# Editing a nanobody against a cold-shock protein

The target is a cold-shock protein from Holdemania.

Target sequence: MIKGTVKFFEDKKGYGFIAGDNGVDYFFHWSDLQMEGFKKAEKDQRVTFEVIQGDRGEKAGSVCLEA

Starting nanobody, numbered sequentially along the chain: EVQLVESGGGLVQAGDSLRLSCTASGRTSSIETMAWFRQAPGKEREFVSVINRRSGRTDYADSVRGRFSISADSAKNTVYLQMNSLKPEDTAVYYCAVTSLAMYQRLPLAEWFEHWGQGTQVTVSS

Here is the predicted structure of the unmutated complex.
């Protein structure tokens, strides 16, 4: 699990970027958010996430608000 | 600030090769992903190729796969595009672009790229 900060979230398109504390930005989709109710994120929220490796690169998964 | 300078464009015949270079300067430590896009007159800018700086992973638009090759020299903050078997359809201004975003999809959107070069013209005559 890596910590980061939400860089933006585009409500209409359902995706955003997280600026990881490791200095790399990661894509995430609203379905990667691990929260109840409206699945959305806001700029500057602190989160934890995992880096998901795939055929086409890396994304953030299992995104949770940092306690 | 990051500045990008492309070079290597020119006028060539169909079937020829060209090698484009793009050198980054300034605050280059944040560059994670480097890409080439191109734009023909009256057309949308389109993705050509991408390389992840950290892992060396690459991808290509289907129209250039097998003909073009992207590579990077991290010590020189430079990305290259080797273009072989050029066709008149490859005629375009070629742009270098960089982002702090980890490589995610085969066809990254131009809007995901933070810094752009001035472009270099490639013209392929039949």
């Amino acid at each position: 699990m890596i910590k980061g900060t939400v860089k933006f979230f585009e409500d209409k398109k359902g995706y955003g970027f997280i600026a990881g504390d490791n200095g790399v930005d990661y894509f995430f989709h609203w379905s990667d958010l691990q929260m109840e109710g409206f699945k959305k994120a806001e700029k500057d929220q602190r989160v934890t996430f995992e880096v998901i490796q795939g055929d086409r690169g890396e994304k953030a998964g299992s995104v949770c608000l940092e306690a | 600030e990051v500045q990008l300078v492309e070079s290597g464009g020119g006028l060539v015949q169909a079937g020829d090769s060209l090698r484009l270079s793009c050198t980054a300067s300034g605050r280059t430590s944040s560059i994670e992903t480097m890409a080439w896009f191109r734009q023909a007159p009256g057309k949308e800018r389109e993705f050509v190729s991408v390389i992840n700086r950290r892992s060396g992973r690459t991808d290509y638009a289907d129209s250039v796969r097998g003909r073009f090759s992207i590579s990077a020299d991290s010590a020189k903050n430079t990305v290259y595009l080797q273009m072989n078997s050029l066709k008149p359809e490859d005629t375009a201004v070629y742009y270098c672009a960089v982002t702090s975003l980890a490589m995610y999809q085969r066809l990254p959107l131009a809007e995901w790229f933070e810094h752009w070069g001035q472009g270099t013209q490639v013209t392929v005559s039949s």

All structures and binding changes described here are computational predictions, not measurements.

## Round 1: Y104D + E114W

In the binder's CDR3 loop, Tyr104 rests against the target's Phe27 and Lys59, while Glu114 forms a salt bridge with target Lys7 near the like-charged Asp25. Modelled in complex with the target, the Y104D + E114W variant is seemingly a far weaker binder than the starting design, which stays. No reliable pose emerges. Losing the ring, the salt bridge or both could be responsible.

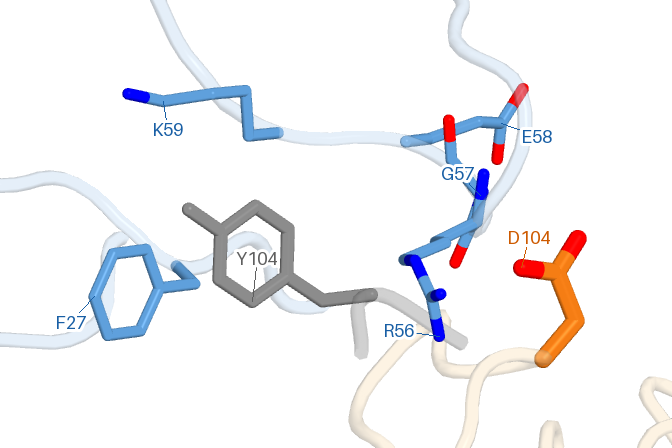
Y104D overlaid on the earlier pose near Phe27 and Lys59, with the old side chain gray, the new one orange and target residues blue. In every panel, a dashed line is a polar contact in that particular model; a bond that most other predictions lack is treated as absent in the text.

## Round 2: A102N + Q105Y

In CDR3, Ala102 touches target Tyr26 and pairs backbones with Asp25, while Gln105 pairs backbones with target Arg56. Introducing A102N + Q105Y is predicted to raise binding, and both edits are carried forward.

Asn102 keeps the Asp25 pairing and hydrogen-bonds to the target's Gly23 backbone. Tyr105 lies against target Phe17, Phe27 and Arg56 through Glu58, hydrogen-bonding to the backbones of Phe27 and Glu58. Tyrosine plausibly suits this site by combining a ring for packing with a hydroxyl for bonding.

The pose also shifts: binder Met103 meets target Phe17, Tyr104 moves onto Val24, and Arg54 loses its salt bridge to Glu58. Neither edit can take sole credit.

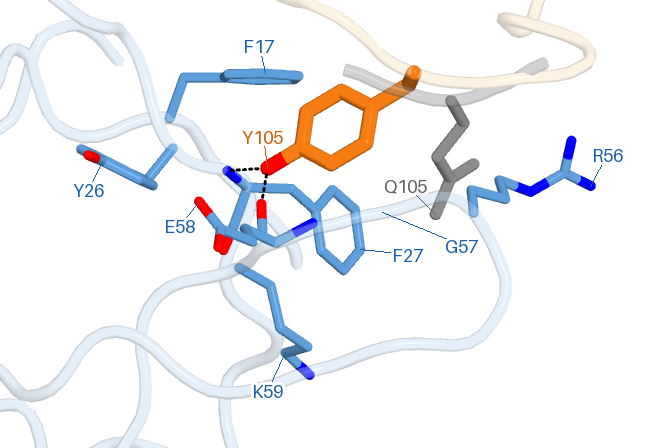
Q105Y near target Phe17, Phe27 and Glu58, with the old binder overlaid on the new pose.

## Round 3: R54K + L109A

Arg54 in CDR2 now only grazes target Gly23, and Leu109 in CDR3 leans on target Arg56. By the model's reckoning, R54K + L109A binds far more weakly than the best design so far and is dropped. Lys54 has no lasting contact, while Ala109 still touches Arg56, joined by binder Leu107 and Trp112. These contacts do not explain so large a decline.

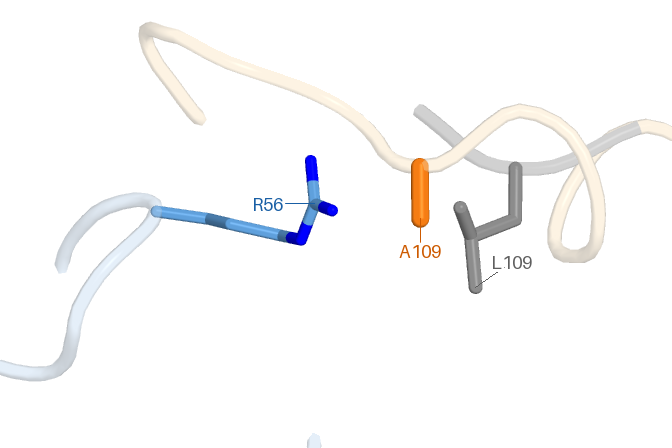
L109A beside target Arg56.

## Round 4: Y104H + E111Y

Tyr104 covers target Val24, while Glu111, also in CDR3, forms a salt bridge with target Lys13 and touches Tyr15. The modelled Y104H + E111Y variant appears to be a weaker binder and is set aside. His104 loses Val24, and Tyr111 touches both earlier partners but cannot supply a negative charge. Either loss may matter.

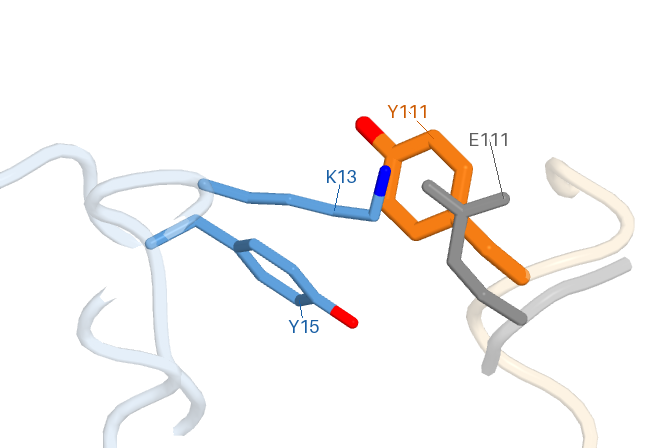
E111Y beside target Lys13 and Tyr15.

## Round 5: L101Y + Y105W

Leu101 in CDR3 nestles among target Lys7, Phe8, Phe17 and Asp25, and Tyr105 occupies the site around Phe17 and Phe27. Introducing L101Y + Y105W is expected to lower binding sharply, so neither is kept. The model finds no dependable pose. Both replacements are larger and may crowd closely fitted sites.

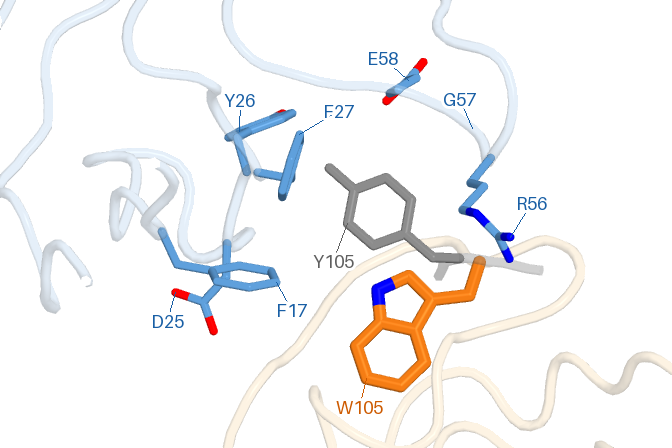
Y105W near target Phe17, Phe27 and Arg56.

## Round 6: Y105L + R106Q

Tyr105 supplies both packing and hydrogen bonds, and its neighbour Arg106 bonds to the backbones of target Asp55 and Arg56. The model rates Y105L + R106Q far below the best design so far, which stands. Leu105 reaches only Phe17, and Gln106 retains only the Arg56 backbone pairing. Hydrophobicity alone probably cannot replace tyrosine's reach and hydroxyl, though the lost Asp55 bond may contribute.

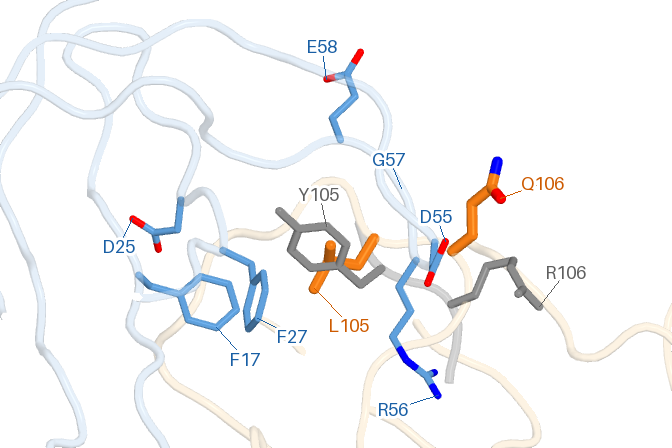
Y105L + R106Q near target Phe17, Phe27, Asp55 and Arg56.

## Round 7: S100D

Ser100 in CDR3 hydrogen-bonds through its backbone to target Lys7. In the modelled complex, S100D is seemingly no different as a binder, so serine stays. Asp100 makes the same bond, and binder Arg106 gains packing against target Arg56. A backbone contact can survive a side-chain swap, which probably explains the tolerance; no salt bridge to Lys7 appears.

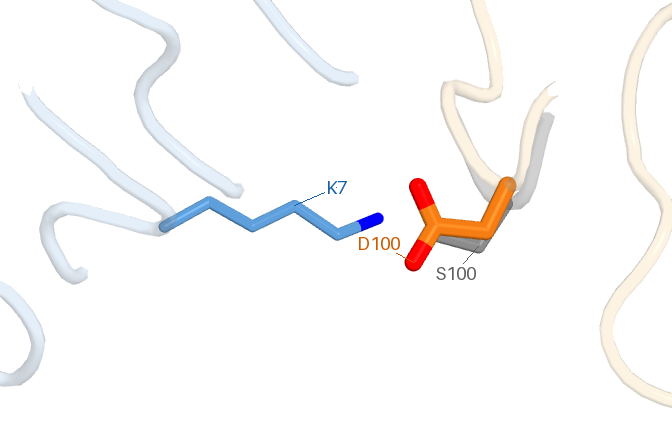
S100D beside target Lys7.

## Round 8: Y104L + L107F

Tyr104 sits on target Val24, and the backbone of Leu107 in CDR3 bonds to target Arg56. Introducing Y104L + L107F is predicted to lower binding, and the pair is discarded. Phe107 preserves the backbone bond, but Leu104 fails to hold Val24. This suggests that position 104 needs more reach than leucine offers, although the bulkier residue at 107 could also be costly.

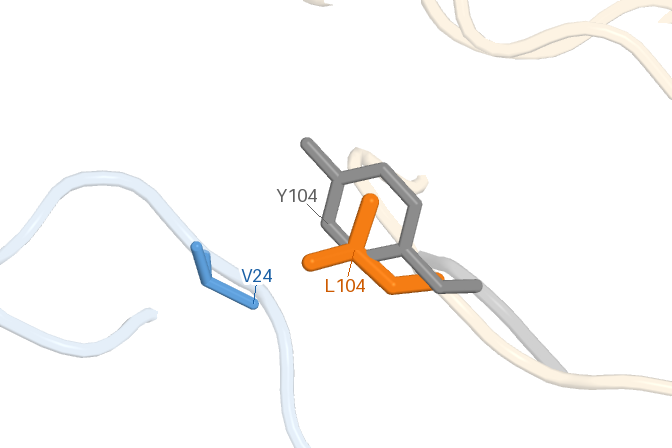
Y104L near target Val24.

## Round 9: N102W + Y104E

Asn102 bonds to target Gly23 and Asp25, while Tyr104 contacts Val24 between them. By the model's reckoning, N102W + Y104E is a much weaker binder than the best design so far and is not retained. Trp102 keeps the backbone bonds to Asp25 but loses Gly23, and Glu104 leaves Val24. A charged side chain is probably a poor partner for valine, though the two losses cannot be separated.

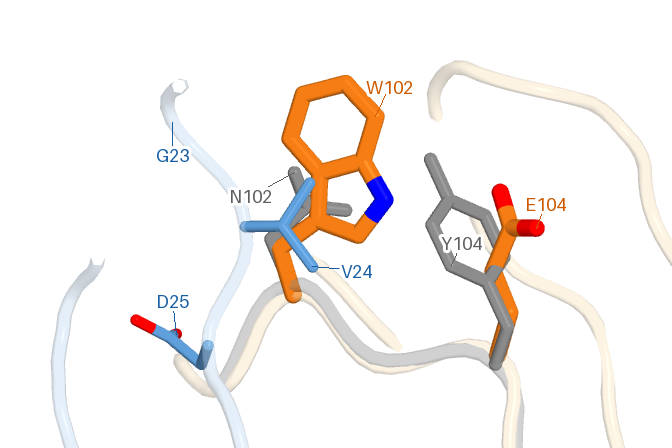
N102W + Y104E near target Gly23, Val24 and Asp25.

## Round 10: S100Y + Y105D

Ser100 holds target Lys7 through its backbone, and Tyr105 spans the target's Phe17, Phe27 and Arg56 through Glu58. Once modelled, S100Y + Y105D looks like a far weaker binder, with no trustworthy pose, and is dropped. Aspartate would remove the ring and put negative charge near target Glu58, a likely penalty, though added bulk at 100 may also hurt.

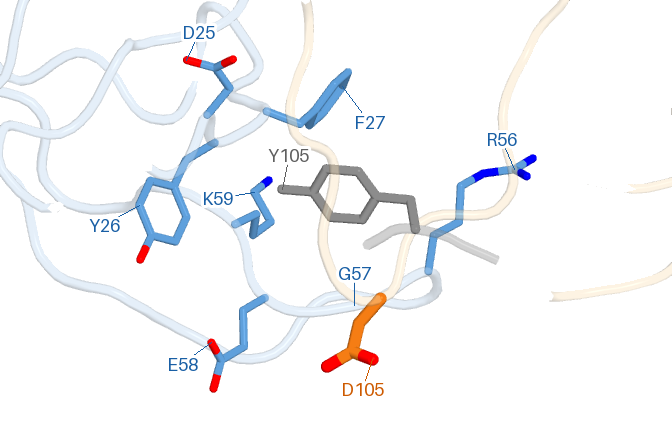
Y105D overlaid on the earlier pose near target Phe27 and Glu58.

## Round 11: R57F

Arg57 in the binder's CDR2 initially bonded to the backbones of target Gly54 and Asp55, but has no persistent contact in the current pose. Introducing R57F is predicted to raise binding, making this the best design so far. Phe57 makes no steady contact either, so the interface contacts leave the gain unexplained.

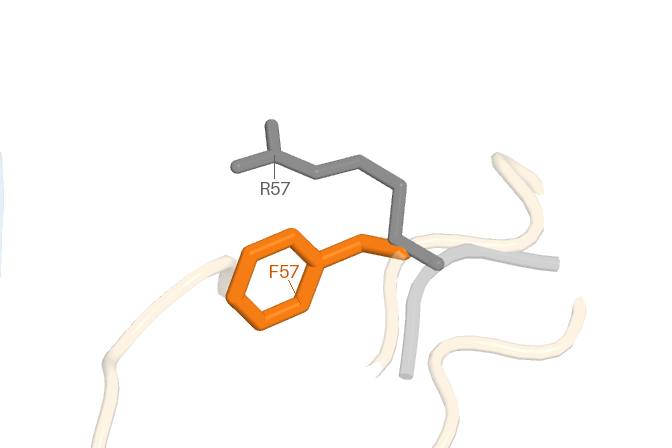
R57F, with no target residue close enough to be drawn.

## Round 12: Y104F + L107T

Tyr104 rests on target Val24, and Leu107 bonds through its backbone to target Arg56. The model judges Y104F + L107T a stronger binder than the best design so far, and both edits are carried forward. Both contacts persist. Phenylalanine keeps the ring while shedding a hydroxyl that valine's side chain cannot use, and threonine may suit a position whose contact needs no hydrophobic side chain. Which edit helps remains unresolved.

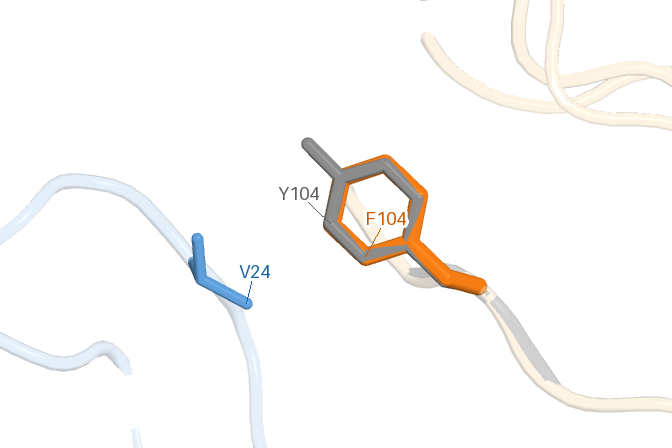
Y104F beside target Val24.

## Round 13: L101Y + R106S

Leu101 fits against target Lys7, Phe17 and Asp25, while Arg106 bonds to target Asp55 and Arg56 and lies along the latter. The modelled L101Y + R106S variant is seemingly a far weaker binder and is set aside. As in round 5, a variant carrying Tyr101 yields no reliable pose. Crowding at 101 would fit both results, but each includes a second edit.

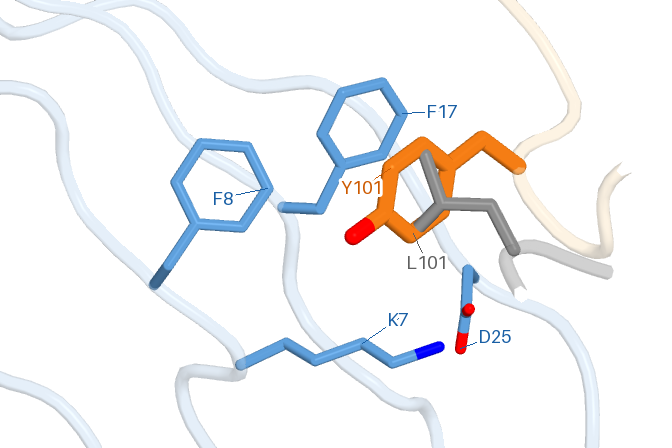
L101Y near target Lys7, Phe8, Phe17 and Asp25.

## Round 14: N102T

Asn102 bonds to target Asp25 through its backbone and to Gly23 through its side chain. Introducing N102T is expected to lower binding, so asparagine stays. Thr102 preserves the Asp25 bonds but misses Gly23, as tryptophan did. This single edit suggests that the length and geometry of the asparagine amide matter, beyond simple polarity.

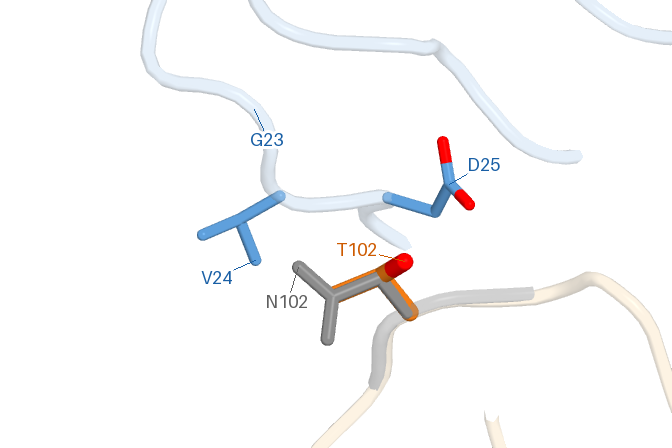
N102T near target Gly23, Val24 and Asp25.

## Round 15: F104Y + Y105D

Phe104 touches target Val24, and Tyr105 packs and bonds around target Phe27 and Glu58. By the model's reckoning, F104Y + Y105D binds far more weakly than the best design so far, which stands. No credible pose is found. Since earlier designs accommodate Tyr104, Asp105 is the likelier cause, consistent with round 10.

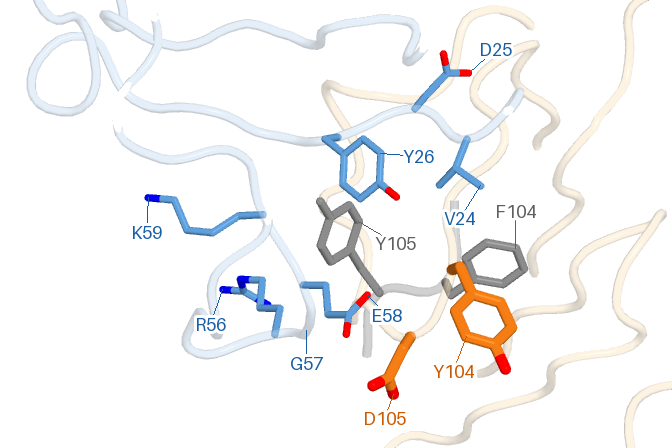
F104Y + Y105D overlaid on the earlier pose near target Val24, Arg56 and Glu58.

## Round 16: F104K + W112L

Phe104 covers target Val24, while Trp112 in CDR3 spreads over target Tyr15, Phe17 and Phe27. In the modelled complex, F104K + W112L appears to be a far weaker binder, and neither edit is kept. Lys104 leaves Val24 and only brushes target Arg56, while Leu112 no longer reaches Phe27. Reduced hydrophobic coverage at both sites is a plausible reason.

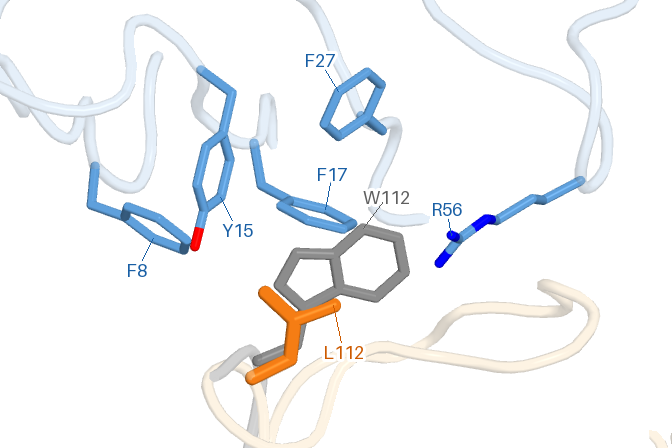
W112L near target Tyr15, Phe17 and Phe27.

## The resulting design

The best design overall comes from round 12 and carries R57F + A102N + Y104F + Q105Y + L107T. It has a confidently modelled interface and is predicted to bind far better than the starting nanobody.

Final sequence: EVQLVESGGGLVQAGDSLRLSCTASGRTSSIETMAWFRQAPGKEREFVSVINRRSGFTDYADSVRGRFSISADSAKNTVYLQMNSLKPEDTAVYYCAVTSLNMFYRTPLAEWFEHWGQGTQVTVSS

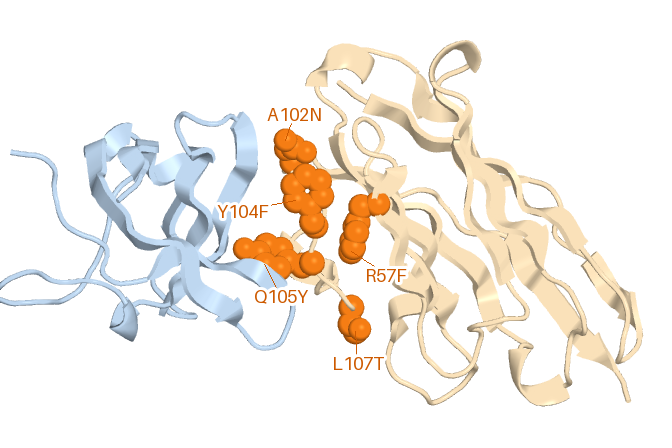
The final complex, with the target pale blue, the binder pale orange and the changed side chains as orange spheres.

## What this target wants from a binder

The predictions favor an interface carried by CDR3, with Tyr105 and Trp112 covering the target's aromatic patch of Tyr15, Phe17 and Phe27. Binder Leu101 and Met103 add hydrophobic packing on Phe17, and position 104 does best with a phenyl ring against target Val24.

Around this patch, they favor binder Asn102 for reaching target Gly23, Glu111 for pairing with Lys13, and Arg106 and Leu109 alongside Arg56. Positions 100 and 107 bond through their backbones and allow some variation. Phenylalanine at binder position 57 is favored for reasons the contacts do not reveal.

The predictions discourage replacing Tyr105 or Asn102, enlarging Leu101, shrinking Trp112 and placing charge at 104. Most of these lessons rest on paired edits; only the preferences for Asn102 and Phe57 and the tolerance of Asp100 come from single changes.